Tuning an antibody Fv against mycobacterial ThiS

The target is ThiS from Mycobacteriaceae, a small sulfur carrier protein of thiamine biosynthesis.

Target sequence: MSAGDDAERSDEEERRMIVRVNADDLEVDDQTTIATLLQSLGYPDRGIAVAIDQAVVPRSGWTTTLSDGAQIEVVTAVQGG

Starting antibody Fv: VH: QITLKESGPTLVKPTQTLTLTCTFSGFSLSDSTISLSWIRQPPGKALEWLASIIPNDILSYNPSLKSRLTVTKDTSKNQVVLTMTNMDPVDTATYYCARADGFKLDYWGQGTLVTVSS VL: DIQMTQSPSSLSTSVGDRVTITCRASQDIDDLLAWYQQKPGKAPKLLIYDADTLFSGVASRFSGSGSGTDFTFTISSLQPEDVATYFCQQNKRLHWTFGQGTKLEIK

Co-folded model of the target and the binder:
Amino acid sequence: MSAGDDAERSDEEERRMIVRVNADDLEVDDQTTIATLLQSLGYPDRGIAVAIDQAVVPRSGWTTTLSDGAQIEVVTAVQGG
Amino acid sequence: QITLKESGPTLVKPTQTLTLTCTFSGFSLSDSTISLSWIRQPPGKALEWLASIIPNDILSYNPSLKSRLTVTKDTSKNQVVLTMTNMDPVDTATYYCARADGFKLDYWGQGTLVTVSS
Amino acid sequence: DIQMTQSPSSLSTSVGDRVTITCRASQDIDDLLAWYQQKPGKAPKLLIYDADTLFSGVASRFSGSGSGTDFTFTISSLQPEDVATYFCQQNKRLHWTFGQGTKLEIK
Repeated sequence: MSAGDDAERSDEEERRMIVRVNADDLEVDDQTTIATLLQSLGYPDRGIAVAIDQAVVPRSGWTTTLSDGAQIEVVTAVQGG
Repeated sequence: QITLKESGPTLVKPTQTLTLTCTFSGFSLSDSTISLSWIRQPPGKALEWLASIIPNDILSYNPSLKSRLTVTKDTSKNQVVLTMTNMDPVDTATYYCARADGFKLDYWGQGTLVTVSS
Repeated sequence: DIQMTQSPSSLSTSVGDRVTITCRASQDIDDLLAWYQQKPGKAPKLLIYDADTLFSGVASRFSGSGSGTDFTFTISSLQPEDVATYFCQQNKRLHWTFGQGTKLEIK
């Protein structure tokens, strides 16, 4: 293990993107998935549906990374929190 | 013993960049339900939300101010930093940092008054 | 964004009186509303969240109700230490917005 390998600050700053969730713009890491986004925003893990750019994304596709400028709609019976 | 404290200049001149630091203790921003927000209050006026850093370093900015705002964190120092460019006298306000647990702002710093004047 | 309008803007009443403050949202926010108390020169303190849930350590004379767009905050029997400005806040949308406040005074 190398003592110098822990200095990775600048690359992380260049890997940000903007996504929109139900009219709110968010700056996120470019590795963000639907699953991590929903968890971070406090949505429940069931009772919700997700669309990206007006196309429904099934739960099996929630581990895919988001694209810059993605337009995300979350429909839920109960908002987390 | 959750605490937050704002620090930075109390007087800035128009066009200057404001940098405020929130130093906190008693909680971690790595917690999956905890976020930290910057909120300001002009004298005698309503609170105005500026920005939040939420779990997984997701950033949300007030859209009317987004081009002027940057939030960064330093986890080694338990600090979150707000930078606001091109200050104007209308930006004179008390600036707060506050913790949110889920959707409630449960702990606030004491605030720091920033006056923008020639 | 979601505008929050409080009524009244100020209120002067007597110790022991029941106090009622209302907050209206410009669109449906479910029950995602909080109430804060702010004394002069101090930061706000959270009293109620999710419209009707008392925050830990808050006196039981404080209560809240409502859902959708119309919300009510009540102090059942006003105490001298309750002199403050009270604000509502919606947290349905990440662009959090606050009411303009209600200044409560004692006659």

The site on the target combines strands, a helix and adjoining loops. The strands present Arg16 and an acidic run from Asp24 to Asp29, interrupted by hydrophobic Leu26 and Val28. The helix presents Thr36, Leu37, Ser40 and Leu41. The starting antibody meets this surface with heavy residues 54 to 59 in CDR-H2, and with light Arg93 and Leu94 in CDR-L3.

Antibody residues are marked heavy or light and numbered sequentially along each chain. Each variant is made from, and compared with, the best design so far, called the template. All structures and effects here come from computing and comparing predicted complexes, and none is measured.

1. What does heavy Asp57Asn, an acid turned into its amide in CDR-H2, do? Result: The variant outperforms the starting design in silico and becomes the template. The backbone keeps its hydrogen bond to target Arg16, and the asparagine adds one to target Asp29. Heavy Asn56 also settles against target Thr36, and heavy Phe103 against target Leu41. Removing a negative charge without changing size plausibly suits this acidic neighborhood.

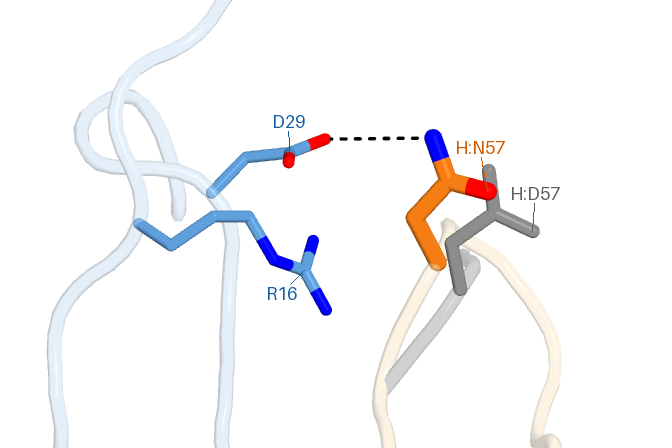
Heavy Asp57Asn is shown with target Arg16 and Asp29, the old side chain in gray, the new one in orange and target residues in blue. Only one of the repeated predictions is pictured each time, with dashes for its possible hydrogen bonds; the text counts only contacts that most of the models share.

2. What follows from light Leu94Ala in CDR-L3? Result: It is predicted to be strongly deleterious. The leucine lies against target Asp24, Leu26 and Leu41, while its backbone hydrogen bonds to that aspartate. With alanine, the antibody cannot be placed reliably on the target. A methyl group is probably too short to bridge the hydrophobic surfaces of strand and helix.

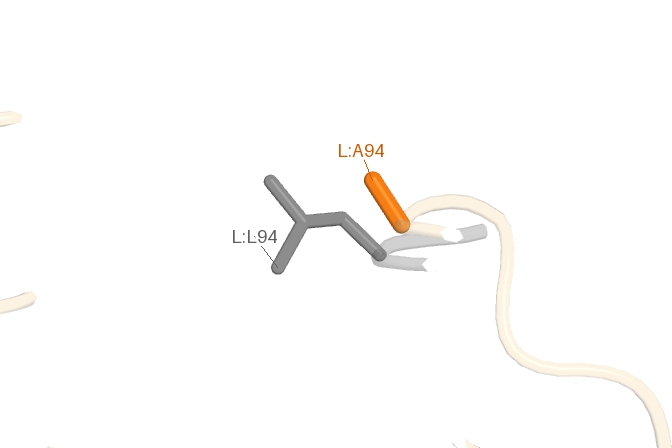
Light Leu94Ala is shown with the old binder superimposed on the new pose.

3. How does heavy Pro55Thr in CDR-H2 compare with the template? Result: It underperforms by a wide margin in silico. Proline rests on target Ser40 and makes a backbone hydrogen bond to it, whereas threonine only grazes it. Heavy Ile54 also loses its packing with target Leu41, and heavy Asn56 with target Thr36. The proline ring may hold the loop in a shape that fits the helix.

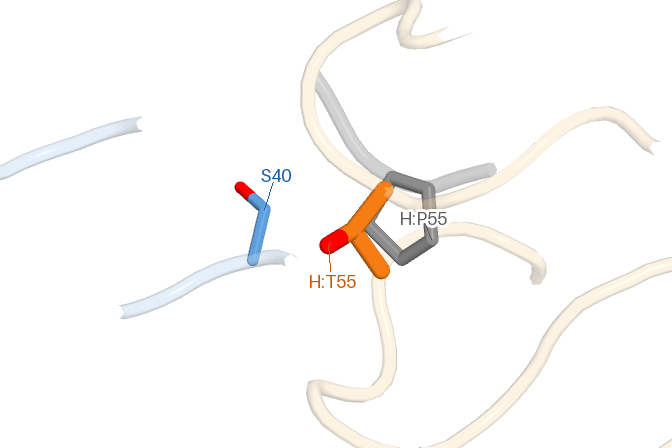
Heavy Pro55Thr appears beside target Ser40.

4. What happens when heavy Asn57Arg is combined with heavy Tyr61Ile, both in CDR-H2? Result: The pair is predicted to be highly deleterious. In the template, heavy Asn57 hydrogen bonds to target Arg16 and Asp29, and heavy Tyr61 brushes target Glu27. The variant yields no trustworthy complex. An arginine might crowd the site or repel target Arg16, but the effects of the two substitutions cannot be separated.

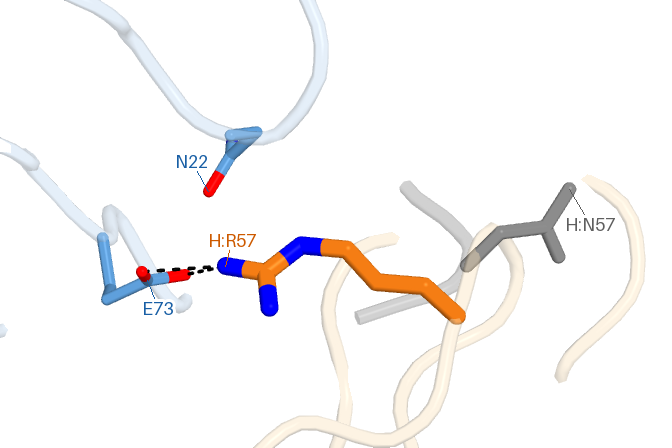
Heavy Asn57Arg is drawn with target Asn22 and Glu73, the old binder laid onto the new pose.

5. What is the effect of placing a charge in CDR-H2 with heavy Ile54Asp? Result: This variant underperforms in silico. Packing against target Ser40 and Leu41 gives way to a hydrogen bond with the serine. Heavy Asn57 and Ile58 gain packing with target Asp29 and Ser40, respectively. However, heavy Pro55 and light Leu94 lose their backbone hydrogen bonds, and the latter also slips off target Leu26. The new bond apparently does not repay the cost of putting a carboxylate beside a hydrophobic patch.

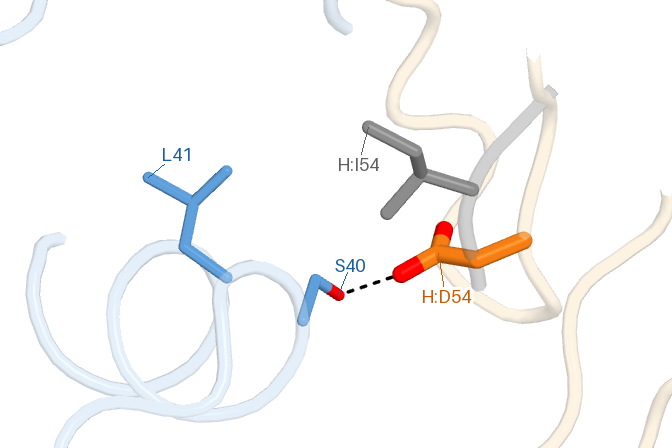
Heavy Ile54Asp is shown with target Ser40 and Leu41.

6. How does heavy Asn57Gln, which lengthens the side chain by one methylene, fare? Result: The predicted effect is severely deleterious. Where asparagine supports hydrogen bonds to target Arg16 and Asp29, glutamine leaves the binding arrangement uncertain. Both are neutral amides, so the position seems to select for length as well as chemistry.

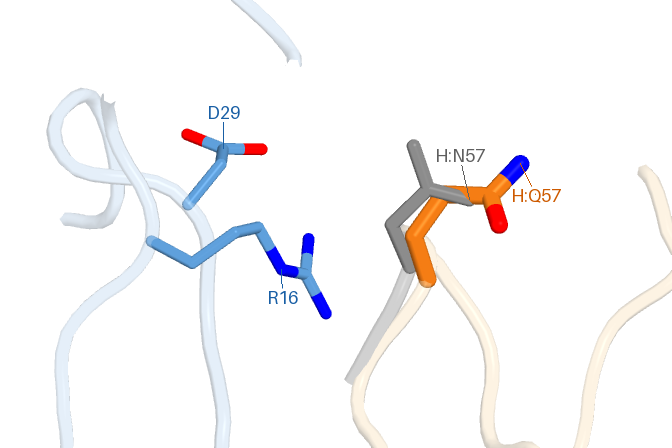
Heavy Asn57Gln appears with target Arg16 and Asp29.

7. What comes of exchanging isomers with heavy Ile54Leu? Result: The substitution is predicted to be neutral, and the template stays. Leucine only skims target Ser40 and Leu41, which isoleucine packs against, and heavy Asn57 loses its hydrogen bond to target Asp29. Set beside the aspartate variant, this suggests that hydrophobic character matters more here than exact shape.

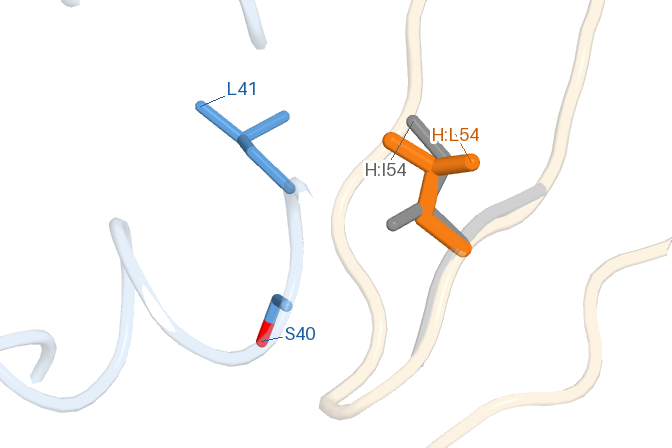
Heavy Ile54Leu is drawn beside target Ser40 and Leu41.

8. What does light Leu94Asn, a polar residue of similar size, do? Result: It underperforms the template in silico. Asparagine retains the backbone hydrogen bond and packing with target Asp24 but gives up target Leu26 and Leu41. The bond between heavy Asn57 and target Asp29 also goes. Together with the alanine variant, this points to a need for nonpolar bulk against the two target leucines.

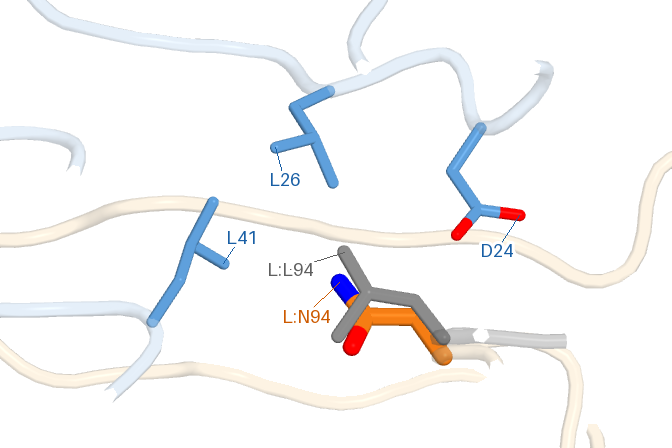
Light Leu94Asn is shown with target Asp24, Leu26 and Leu41.

9. How do heavy Leu59His in CDR-H2 and light Arg93Asn in CDR-L3 perform together? Result: They roughly match the template in silico and are not kept. Histidine trades leucine's packing on target Glu27 for a hydrogen bond to target Arg16, while the backbone-to-backbone bond with the glutamate survives. Light Arg93 only brushes target Asn22, Ala23 and Asp24 in this template, and asparagine brushes just the last. Heavy Asn57 loses its bond to target Asp29. Gains and losses may cancel, or each may be small.

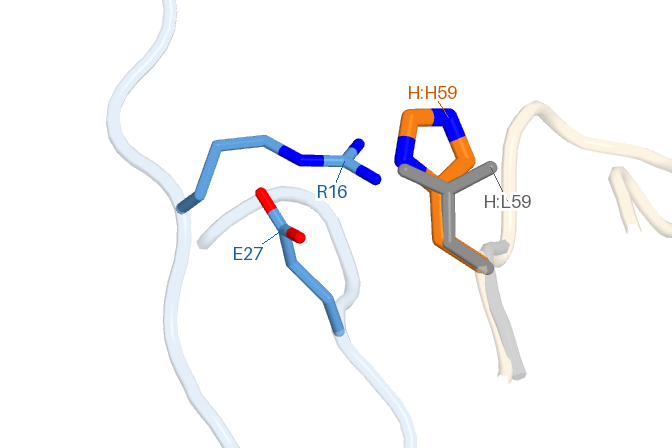
Heavy Leu59His appears with target Arg16 and Glu27.

10. What follows from heavy Ser32Tyr in CDR-H1? Result: A large deleterious effect is predicted. The serine hydrogen bonds through its backbone to target Gln39, but with tyrosine no dependable pose emerges. The ring may be too bulky so close to the helix, although an uncertain structure cannot confirm that.

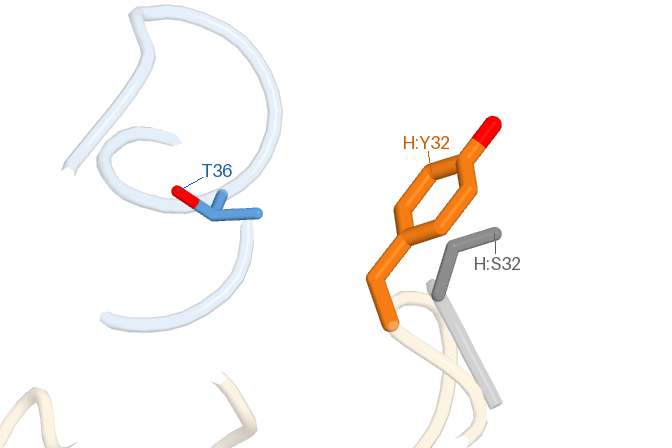
Heavy Ser32Tyr is shown with target Thr36, the old binder superimposed on the new pose.

11. How does heavy Tyr61His, one ring for another, fare? Result: In silico, it greatly underperforms the template. Tyrosine makes only glancing contact with target Glu27, yet the histidine variant has no reliable placement. The contacts do not explain so large an effect.

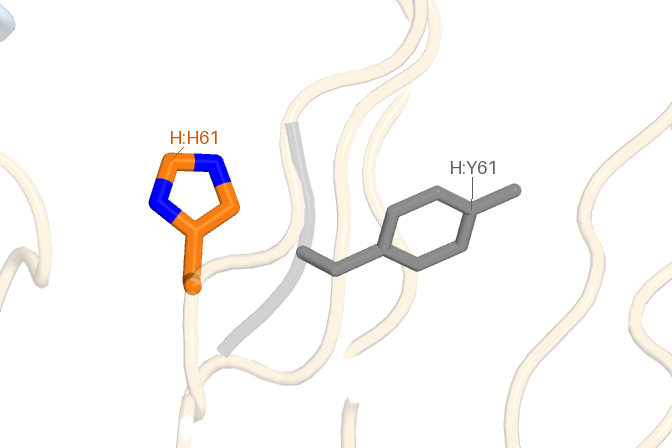
Heavy Tyr61His is drawn with the old binder laid onto the new pose.

12. What happens with heavy Pro55Ser plus light Asp30Lys in CDR-L1? Result: The combination is predicted to be strongly deleterious. Heavy Pro55 has packing and a backbone hydrogen bond with target Ser40, while light Asp30 has no consistent target contact. With both replaced, the complex is poorly defined. The threonine variant makes loss of proline the likelier cause, but the charge reversal could contribute.

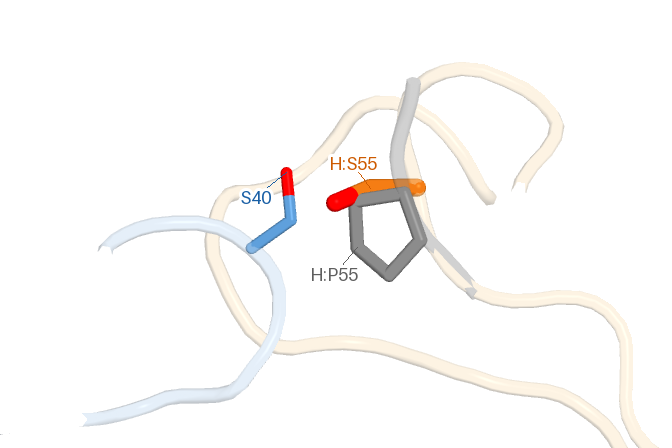
Heavy Pro55Ser appears beside target Ser40.

13. What is the effect of light Arg93His? Result: The prediction is neutral, so arginine stays. Histidine packs against target Ala23 in place of faint contacts with target Asn22, Ala23 and Asp24, while light Leu94 loses its packing with target Leu41. This position seems more tolerant than its neighbor.

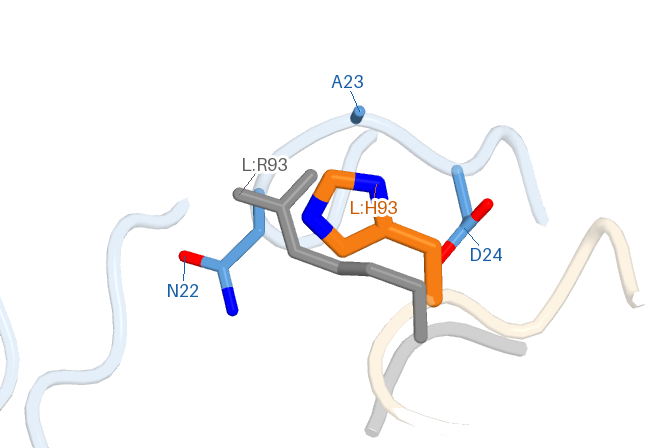
Light Arg93His is shown with target Asn22, Ala23 and Asp24.

14. What does light Leu32Ser, a smaller and more polar residue in CDR-L1, do? Result: It is predicted to be beneficial and joins the template. Neither residue touches the target consistently, and the packing of heavy Phe103 on target Leu41 is lost. The contacts do not account for the gain, which may arise indirectly from how the loops sit together.

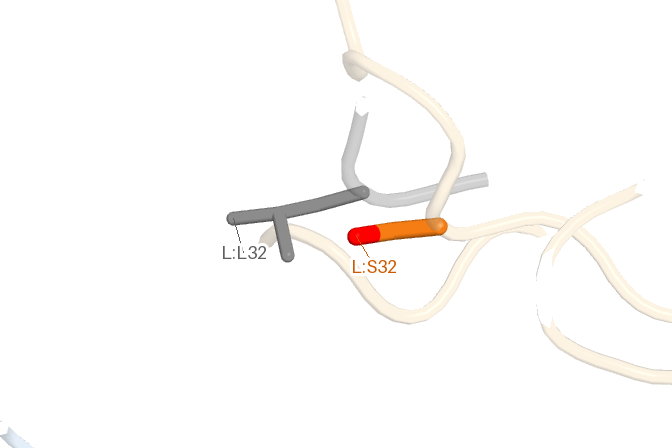
Light Leu32Ser is shown with no target residue near enough to draw.

15. How does adding a hydroxyl in CDR-L2, with light Phe55Tyr, compare? Result: The variant is on a par with the template in silico and is not adopted. Neither ring has a steady contact with the target, which probably explains the tolerance. Light Arg93 gains a hydrogen bond to the backbone of target Asn22, without evident benefit.

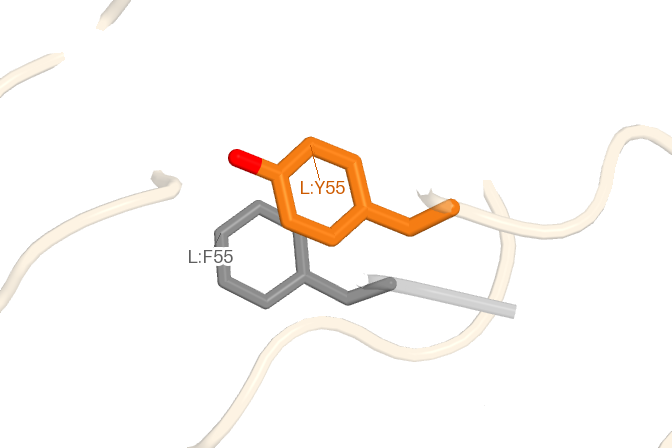
Light Phe55Tyr appears with no target residue in drawing range.

16. What follows from heavy Asn56Pro in CDR-H2? Result: It underperforms sharply in silico. Asparagine lies against target Thr36 and hydrogen bonds to target Ser40, whereas proline hardly reaches the serine. Proline has no polar side chain to make that bond, and two consecutive prolines may also distort the loop.

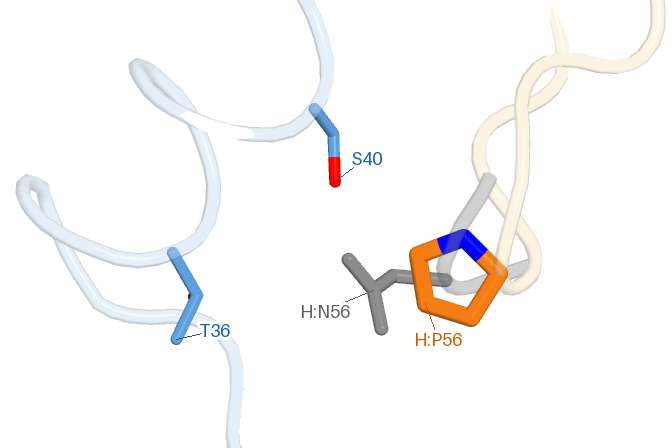
Heavy Asn56Pro is drawn with target Thr36 and Ser40.

17. How does heavy Ser60Met, a longer nonpolar side chain in CDR-H2, fare? Result: It is predicted to be deleterious. Serine just grazes target Asp25 and Leu26, while methionine packs against target Asp24 and Leu26. Added contact need not help: methionine may crowd the interface or shield the aspartate from water without offering it a polar partner.

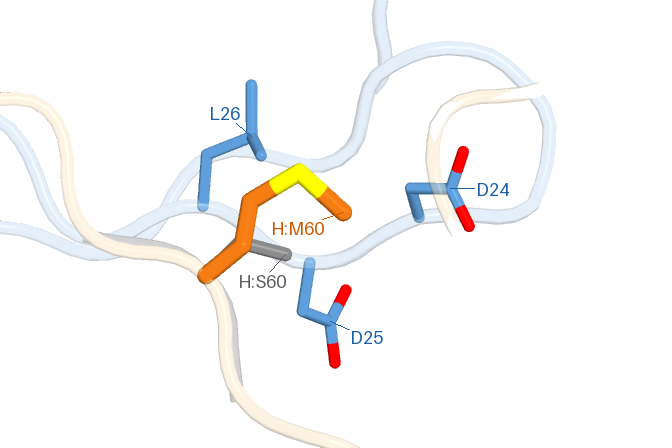
Heavy Ser60Met is shown with target Asp24, Asp25 and Leu26.

18. What happens when heavy Gly102Lys in CDR-H3 accompanies light Trp96Tyr in CDR-L3? Result: The variant outperforms the template in silico, and both substitutions are kept. Neither position contacts the target steadily, before or after. Heavy Phe103 regains its packing with target Leu41, while heavy Ile58 loses packing with target Leu37 and light Leu94 with target Asp24. A shift in CDR-H3, or added positive charge facing an acidic target, could be responsible, but neither substitution can be credited alone.

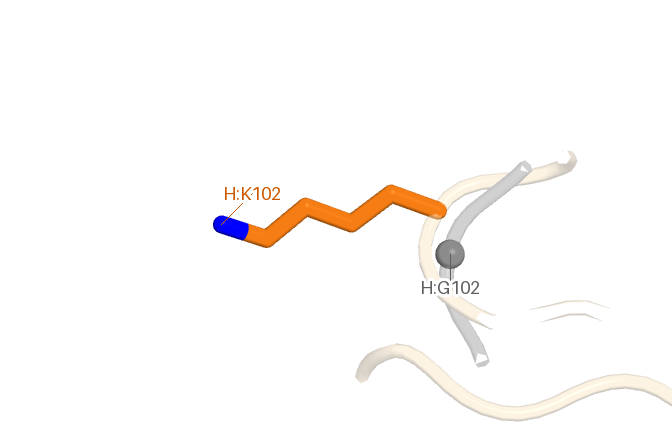
Heavy Gly102Lys is shown with no target residue close enough to draw.

The best design carries heavy Asp57Asn and Gly102Lys with light Leu32Ser and Trp96Tyr, and it far outperforms the starting antibody in silico.

Final antibody Fv: VH: QITLKESGPTLVKPTQTLTLTCTFSGFSLSDSTISLSWIRQPPGKALEWLASIIPNNILSYNPSLKSRLTVTKDTSKNQVVLTMTNMDPVDTATYYCARADKFKLDYWGQGTLVTVSS VL: DIQMTQSPSSLSTSVGDRVTITCRASQDIDDSLAWYQQKPGKAPKLLIYDADTLFSGVASRFSGSGSGTDFTFTISSLQPEDVATYFCQQNKRLHYTFGQGTKLEIK

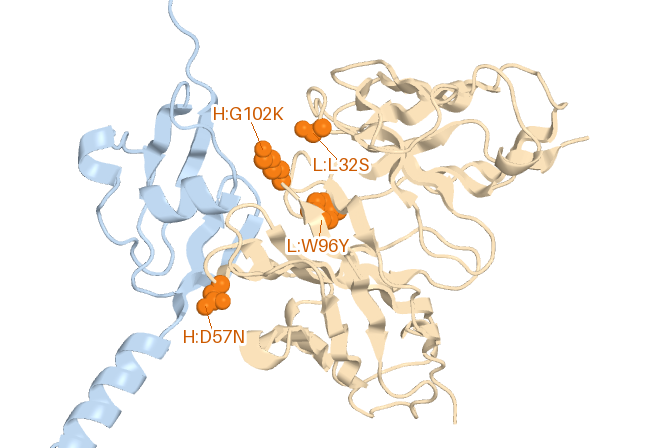
The whole final complex shows the target in pale blue, the binder in pale orange and the side chains that differ from the start as orange spheres.

The predictions favor a binder that spans the target's helix and acidic strand, mainly through CDR-H2. At the helix, they favor a hydrophobic residue at heavy 54 beside target Ser40 and Leu41, proline at heavy 55, and asparagine at heavy 56 to hydrogen bond with that serine. Heavy Phe103 adds packing on target Leu41.

Along the strands, heavy 57 does best as a short, neutral amide. Its backbone bond to target Arg16 persists in the final model, though its bond to target Asp29 does not. Heavy Ile58 covers target Leu26 and Val28, and heavy 59 pairs backbone to backbone with target Glu27. Light 94 needs nonpolar bulk to reach target Leu26 and Leu41. Light Arg93 forms a salt bridge with target Asp24 in the final model but appears replaceable. Positions without direct contact also deserve attention, as serine at light 32 shows.

The predictions disfavor an acid at heavy 54 or 57, a longer side chain at heavy 57, proline at heavy 56, added bulk at heavy 32 or 60, a small or polar residue at light 94, and replacement of heavy Pro55 or Tyr61.